Mutational analysis of a minibinder against a Brucella DUF6197 family protein

Target, a DUF6197 family protein from Brucella (possibly a single domain): MKLAPIECPAAALPVIVVLPPETPVSTVLRAARDLISVPERWTKWGYGFKEKPVNEEDAGEMASSKLTEATCFCSLGAIGAILGAERGFTEHSRAELMLEPAWTDATGEVASFNDHPMTTHADVLRMFNRAIRHAEAWEALALTH

Starting design, an 81-residue minibinder: MKEELKKLLGARKVDFEDDDGYLDVVAMFKSSVSKEEAEKKGKELAEELKNGRYSLKDIILMPDPENKKIVSVIAAFVEKN

In silico complex, binder last:
Amino acid sequence: MKLAPIECPAAALPVIVVLPPETPVSTVLRAARDLISVPERWTKWGYGFKEKPVNEEDAGEMASSKLTEATCFCSLGAIGAILGAERGFTEHSRAELMLEPAWTDATGEVASFNDHPMTTHADVLRMFNRAIRHAEAWEALALTH
Amino acid sequence: MKEELKKLLGARKVDFEDDDGYLDVVAMFKSSVSKEEAEKKGKELAEELKNGRYSLKDIILMPDPENKKIVSVIAAFVEKN
């Protein structure tokens, strides 16, 4: 249950078109970013939930859901949803590898960054935009050479 | 400026990407490099662009998605207060 249960309905299930494995990395990343582009679709502390948890304790009590039943996603859950993963932690996709830059040191991981208390939704979208720009640049170079 | 940075870094492309008080300067290398070399080049890029308007926030190493070898670096700056 969201913070305001008598207001408009909690986020409806998103319409997700699962992308095939040969889809360009930039396209997968754009789809995942778009899926979580509004704050209600983005979460911390799990790959996906039926309702967005309000804090880490709530997320632990709620437990993550199948991605096909989730209304919100973390960064990796969003990629998983676009690629048709059941629970979001089943593969090291090219999109995930492009999203997992060494942010500041060898201990930086996308999941750790996503869940960090200081990380904002805008920070996560900026991470996706960096990965998308890089993937598009590399894809364009491959087409011309 | 871009051409000078390309020569300094051995980069095939250098881009400046501005986003609401954040400035990313992206250098894509001609070939993959070690993590140590990429960090060194990122620090060189950051030092070359040092000024009073922006503070360096991060040096980000971007991999080739096929083999995880480092193919670009981003010097991420944030506008000072």

The site comprised a helical face of the target, bearing R126, R130, R133, H134, A137, W138 and L141, together with R94, L97 and M98 on a nearby helix and the loop containing P101. The binder met it with four strands and a loop. All structures and binding effects described here, however plausible, were computed rather than measured. Each mutant was made from, and compared with, the best design up to that point, termed the baseline.

Our model estimated that R12->G, S72->K and A76->G together diminished binding. In the baseline, binder R12 lay against target L141, S72 hydrogen-bonded to target H134, and A76 grazed target R130. The mutant could not be placed reliably. A lysine among target arginines and two glycines within strands were all plausible liabilities.

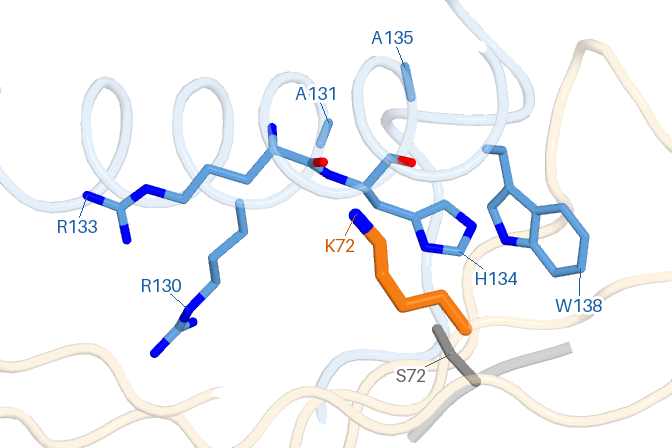
S72->K overlaid on the earlier pose near target R130, R133 and H134, with the old side chain gray, the new one orange and target residues blue. These views use one predicted model apiece and draw its polar contacts as dashes; the description keeps to bonds found in a majority of the models.

When E66->D was introduced, the predicted verdict was improved binding. This binder loop residue kept its salt bridge to target R94, while binder V26 gained contact with target R133. The shorter acid may have held the same charge pair with less flexibility. The mutant became the baseline.

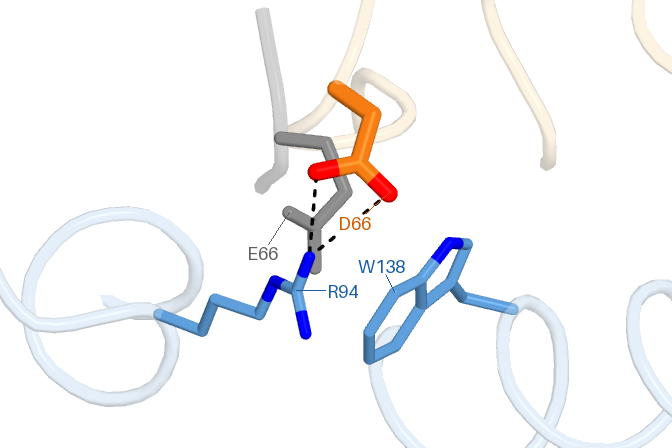
E66->D with target R94 and W138.

According to the structural model, D66->K decreased binding. No dependable complex emerged, but the mutation replaced the acidic partner of target R94 with a positive charge, making repulsion a likely cause. D66 was retained.

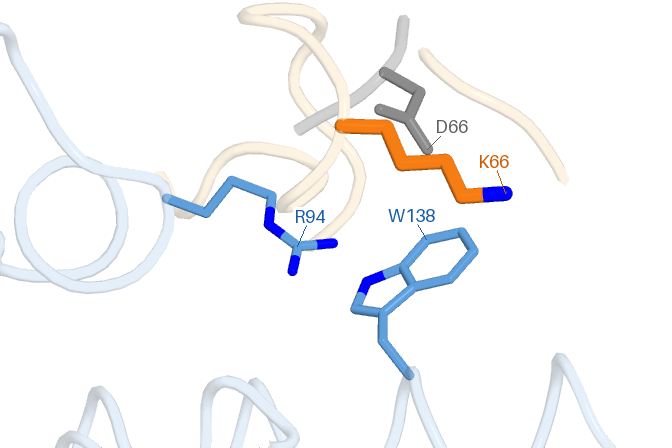
D66->K with target R94 and W138.

After Y22->F, I60->F and V71->N, predicted affinity stood below the baseline. These binder positions had rested on target R126, on R130, and on W138 and L141, respectively. The mutant's placement was uncertain. A polar asparagine seemed ill suited to the hydrophobic W138 patch, although either phenylalanine could also have contributed.

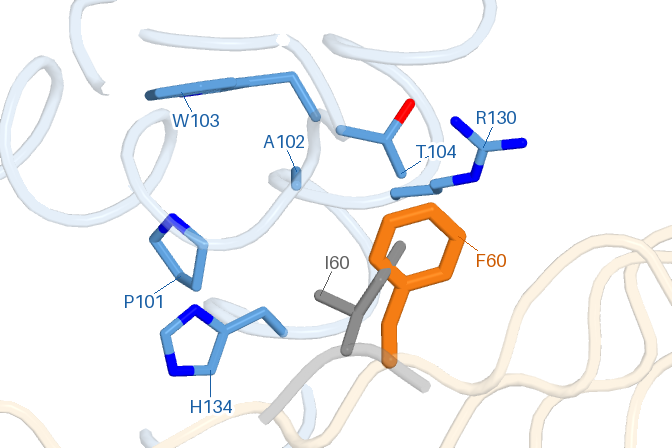
I60->F with target A102, W103 and R130.

The computed affinity of the L61->F, D64->K and I74->E mutant came out far behind, with no trustworthy binding geometry. Binder L61 had only brushed target P101, whereas D64 had packed against and hydrogen-bonded to target W138, and I74 had covered target R130 and H134. Reversing the loop charge or burying a glutamate might each have been costly.

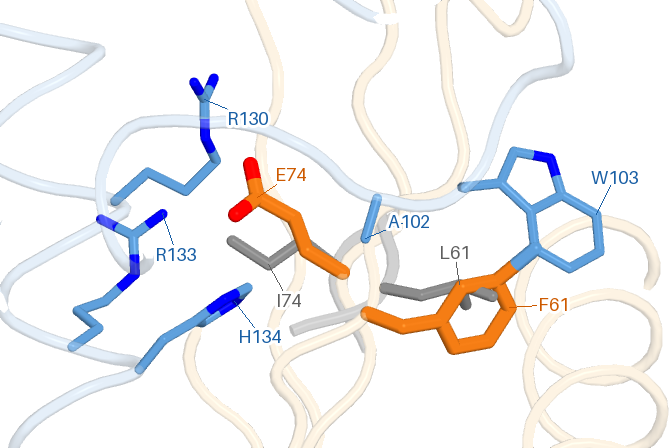
I74->E and L61->F with target A102, R130 and H134.

M62->R and P65->H were tried together, and binding dropped sharply, per the model. Binder M62 had contacted target M98 and H134, and P65 target M98 and W138. The new arrangement remained unresolved, but both mutations put polar side chains on a largely nonpolar surface.

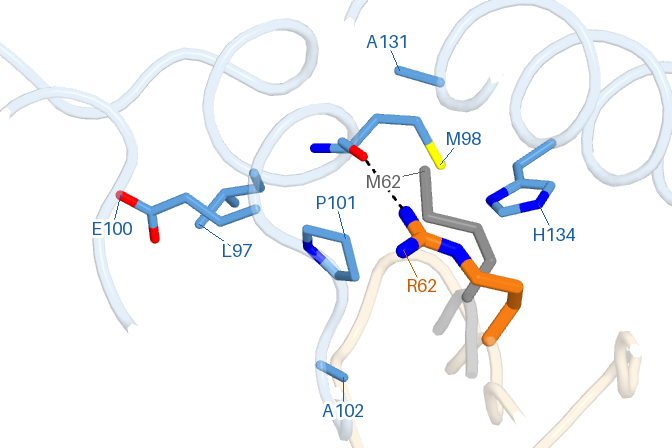
M62->R with target M98, P101 and H134.

Our model estimated that D24->V with D58->L greatly weakened binding, and it found no convincing complex. Binder D24 had formed salt bridges with target R130 and R133, while D58 had scarcely reached target W103. Losing the charge pairs was the more obvious explanation, though it was not tested alone.

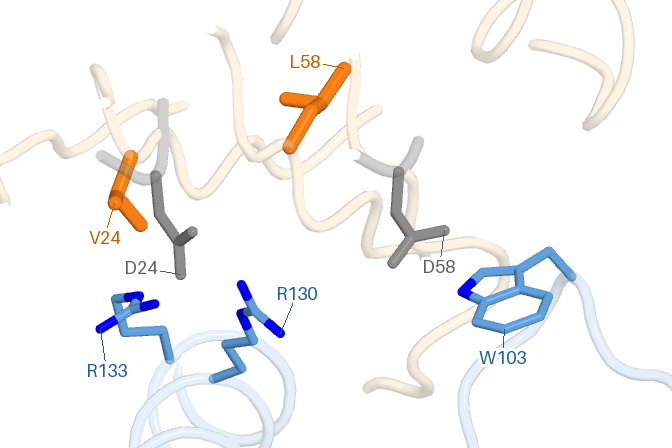
D24->V and D58->L overlaid on the earlier pose near target W103, R130 and R133.

With E17->D, I60->M and M62->F introduced, the predicted verdict was a large improvement. Binder position 17 went from packing against target R133 to forming a salt bridge with it. M60 kept the contact with target R130 and extended to A102 and W103, while F62 retained target H134 and exchanged M98 for P101 and A102. Binder D15 also met target R133, as did the like-charged binder K13. Better charge pairing and fuller coverage of the target loop may both have helped. All three mutations entered the baseline.

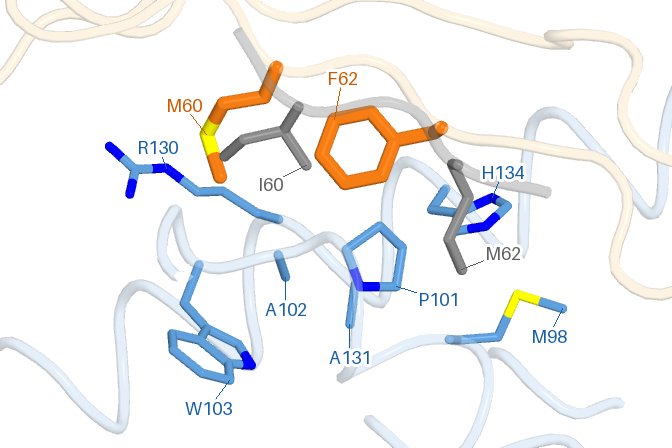
I60->M and M62->F with target P101, A102, W103, R130 and H134.

According to the structural model, D15->N greatly decreased binding. The aspartate had packed and formed a salt bridge with target R133; the asparagine merely skimmed target A137. The binder shifted, and its V26 and M28 also lost R133. Because the two side chains are similar in size, the charge probably anchored this strand.

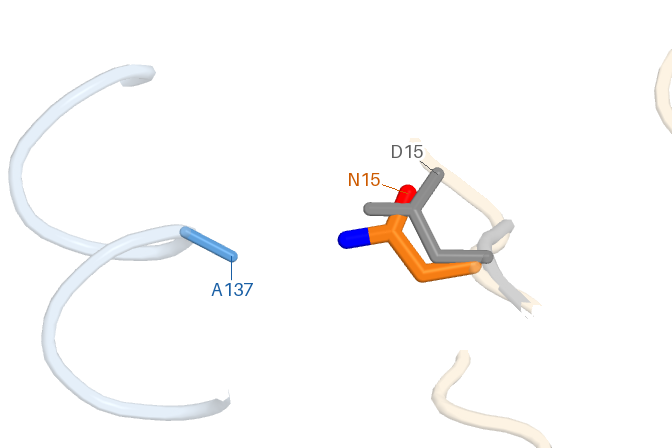
D15->N near target A137, with the old binder overlaid on the new pose.

Predicted affinity after F29->L stood above the baseline, and the mutation was kept. Both side chains made only marginal contact with target L141, so local packing did not explain the gain. Binder K57 and M60 newly reached target T104, perhaps through a small adjustment of the sheet.

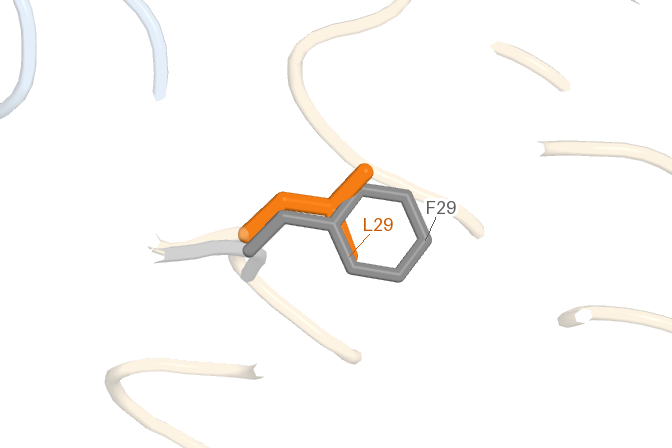
F29->L, with no target residue near enough to be drawn.

The F62->E mutant came out far behind in computed affinity and had no well-defined position on the target. The binder's phenylalanine had lain against target P101, A102 and H134. A carboxylate there would presumably lose water without replacing the ring's packing.

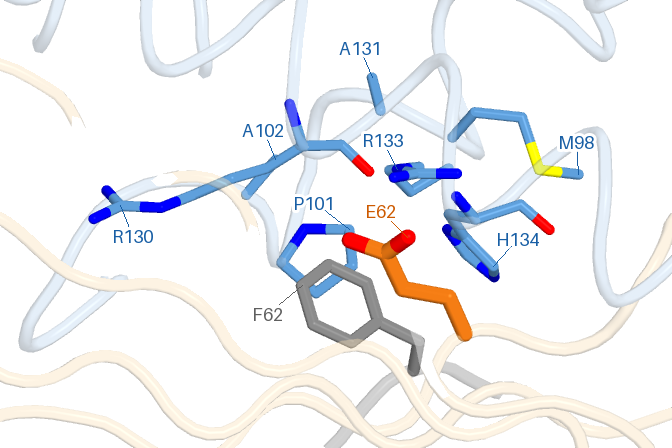
F62->E overlaid on the earlier pose near target P101, A102 and H134.

Y22->H, M28->K and K30->F were tried next; modelled binding fell steeply, leaving the geometry uncertain. Binder Y22 had contacted target R126, M28 had lain across target R133 and A137, and K30 had just reached target L141. A lysine beside R133 was a plausible source of repulsion, but its effect was not isolated.

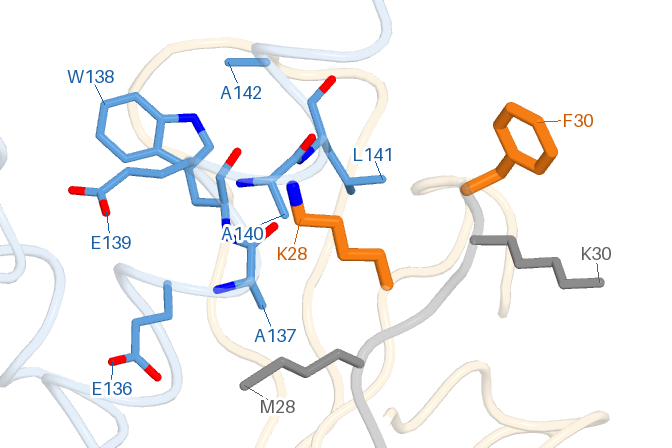
M28->K and K30->F overlaid on the earlier pose near target A137, W138 and L141.

Our model estimated that M28->Y with A76->G strongly diminished binding. Unlike methionine, the tyrosine contacted target A137 without R133, and G76 grazed target R130 but no longer T104. Binder D15 lost its packing on target R133 and D19 its salt bridge to target R126, although D58 gained one to target R130. The ring may have fitted poorly, or the glycine may have loosened its strand.

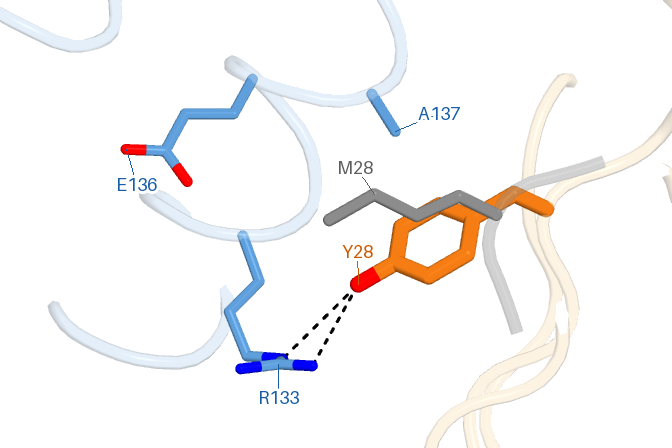
M28->Y with target R133, E136 and A137.

For M28->F combined with D58->P, the predicted verdict was severe impairment. F28 spread over target H134, A137, W138 and L141 but left R133. P58 still touched target T104 but lacked the aspartate's hydrogen bond to the backbone of target D105. The binder moved, and its D19 paired with target R133 while D15 lost that salt bridge. Broader hydrophobic contact apparently did not compensate, and proline may also have distorted the strand.

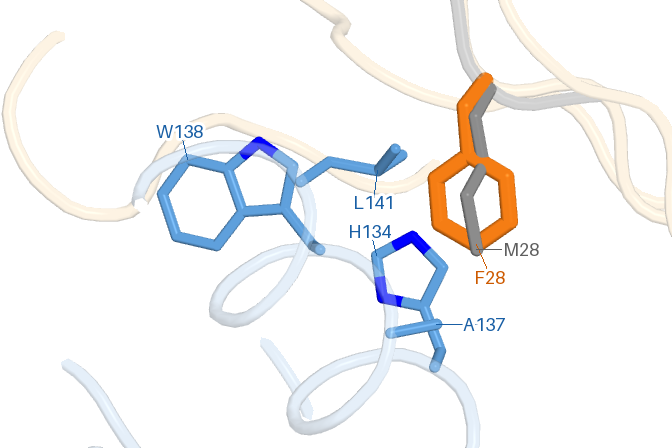
M28->F with target H134, A137, W138 and L141, with the old binder overlaid on the new pose.

According to the structural model, D19->S with Y22->H left binding essentially unaffected. The serine gave up the salt bridge to target R126, the histidine packed on R126 as tyrosine had, and binder F62 gained contact with target R130. Either the bridge mattered little or the other changes offset its loss. The baseline was unchanged.

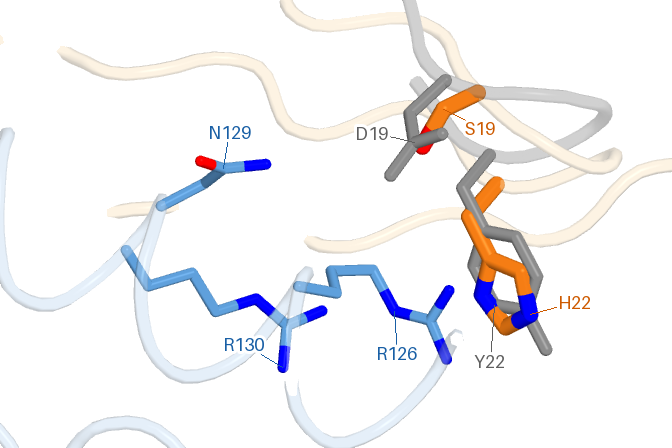
Y22->H and D19->S with target R126, N129 and R130.

Following F62->V and D64->N, predicted affinity stood far below the baseline, and no reliable complex was obtained. Binder F62 had covered target P101, A102 and H134, and D64 had adjoined target W138. Valine was probably too short to span the same surface, though the loop's lost charge could also have mattered.

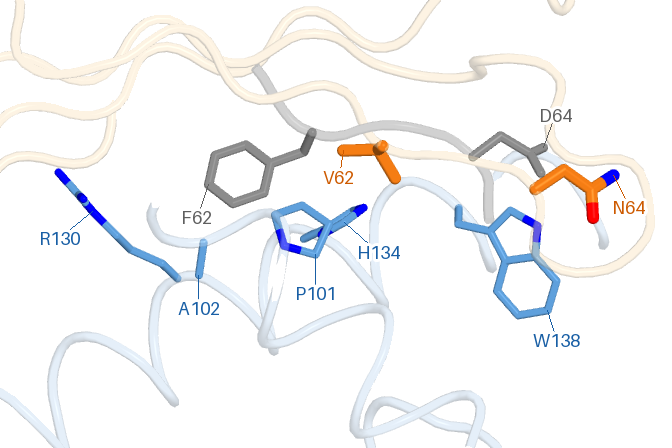
F62->V and D64->N with target P101, A102, H134 and W138.

The computed affinity of the Y22->H and S31->E mutant came out ahead. H22 again rested on target R126, binder F62 again reached target R130, and E31, like the serine, lay at the fringe of target L141. Retaining D19 or adding negative charge might have distinguished this from the earlier D19->S pairing, but the contacts did not settle the matter. Both mutations joined the baseline.

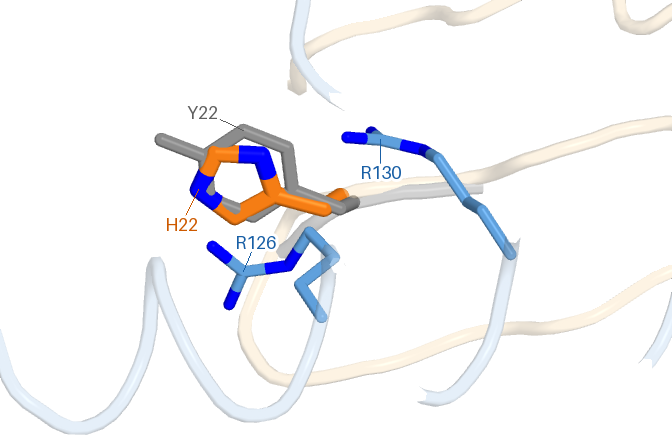
Y22->H with target R126 and R130.

V26->W, L29->M and P63->Q were tried together, and binding dropped markedly, per the model. W26 added target A137 to its R133 contact, while M29 lost the faint contact with target L141. Q63 preserved the backbone hydrogen bond to target H134 but not the proline's packing on target P101. Binder M28 lost target R133 and V71 lost target A137, suggesting that tryptophan may have crowded its neighbours.

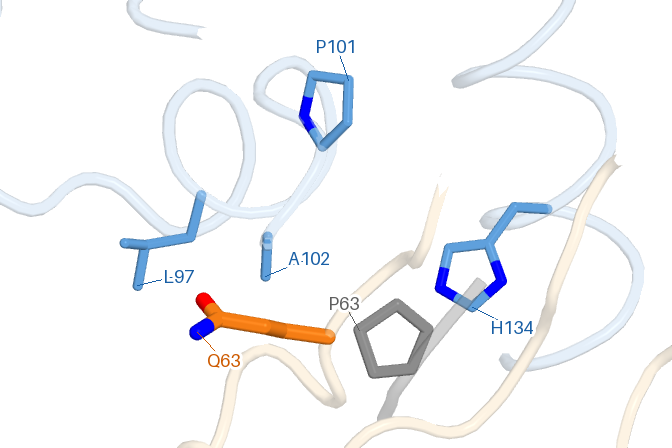
P63->Q with target L97, P101, A102 and H134.

Our model estimated that D15->Y greatly diminished binding. The tyrosine packed on target A137 in place of the salt bridge to R133. The binder shifted, separating its D19 from target R126 and its V26 from target R133. As with asparagine, the missing negative charge was the likely cause.

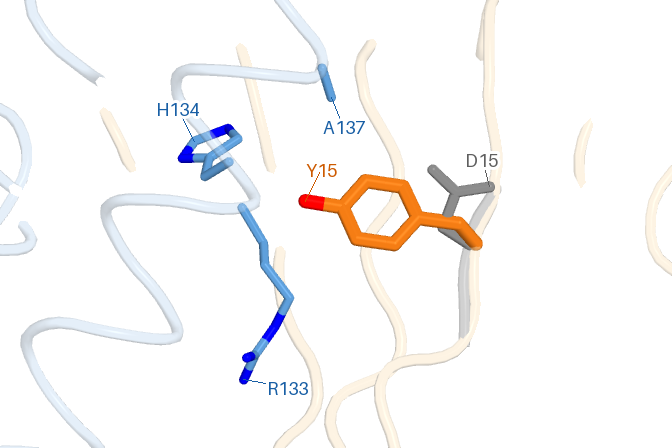
D15->Y with target R133, H134 and A137, with the old binder overlaid on the new pose.

The best design was therefore the baseline carrying E17->D, Y22->H, F29->L, S31->E, I60->M, M62->F and E66->D. Its predicted binding was far better than that of the starting design, and its interface was modelled with confidence.

Final design: MKEELKKLLGARKVDFDDDDGHLDVVAMLKESVSKEEAEKKGKELAEELKNGRYSLKDIMLFPDPDNKKIVSVIAAFVEKN

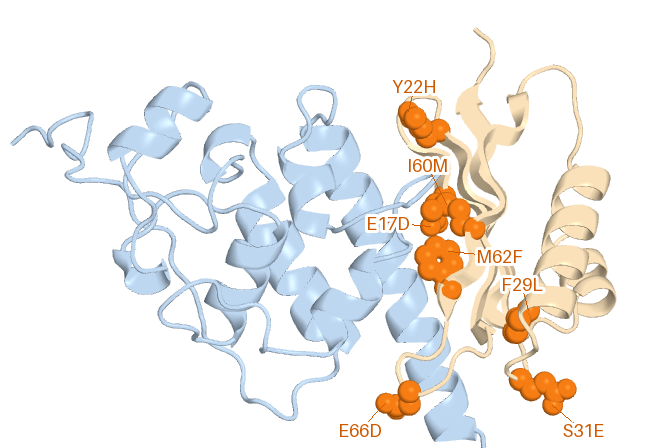
The final complex, with the target pale blue, the binder pale orange and side chains differing from the start shown as orange spheres.

Overall, the predictions favored acidic side chains opposite the target's arginines. Binder D15 and D17 paired with target R133, D24 with R130, D19 with R126, and D66 with R94. Single mutations supported the charge at positions 15 and 66, with aspartate preferred to glutamate at 66, whereas D19 appeared more dispensable.

Alongside these charges, the predictions favored nonpolar packing: binder M60 and F62 against the target's P101 to T104 loop, R130 and H134, I74 on target R130, V26 and M28 on target R133, and P65 and V71 around target W138. Binder P63 added a backbone hydrogen bond to target H134, and the smaller leucine was preferred to phenylalanine at peripheral position 29.

The clearest changes to avoid were neutralizing D15, reversing the charge at 66 and placing an acid at 62. Bulky rings at 26 or 28, glycine or proline newly placed in strands, and polar replacements at 65, 71 or 74 also accompanied weaker predicted binding, but only in combination with other mutations, so their individual costs remained uncertain.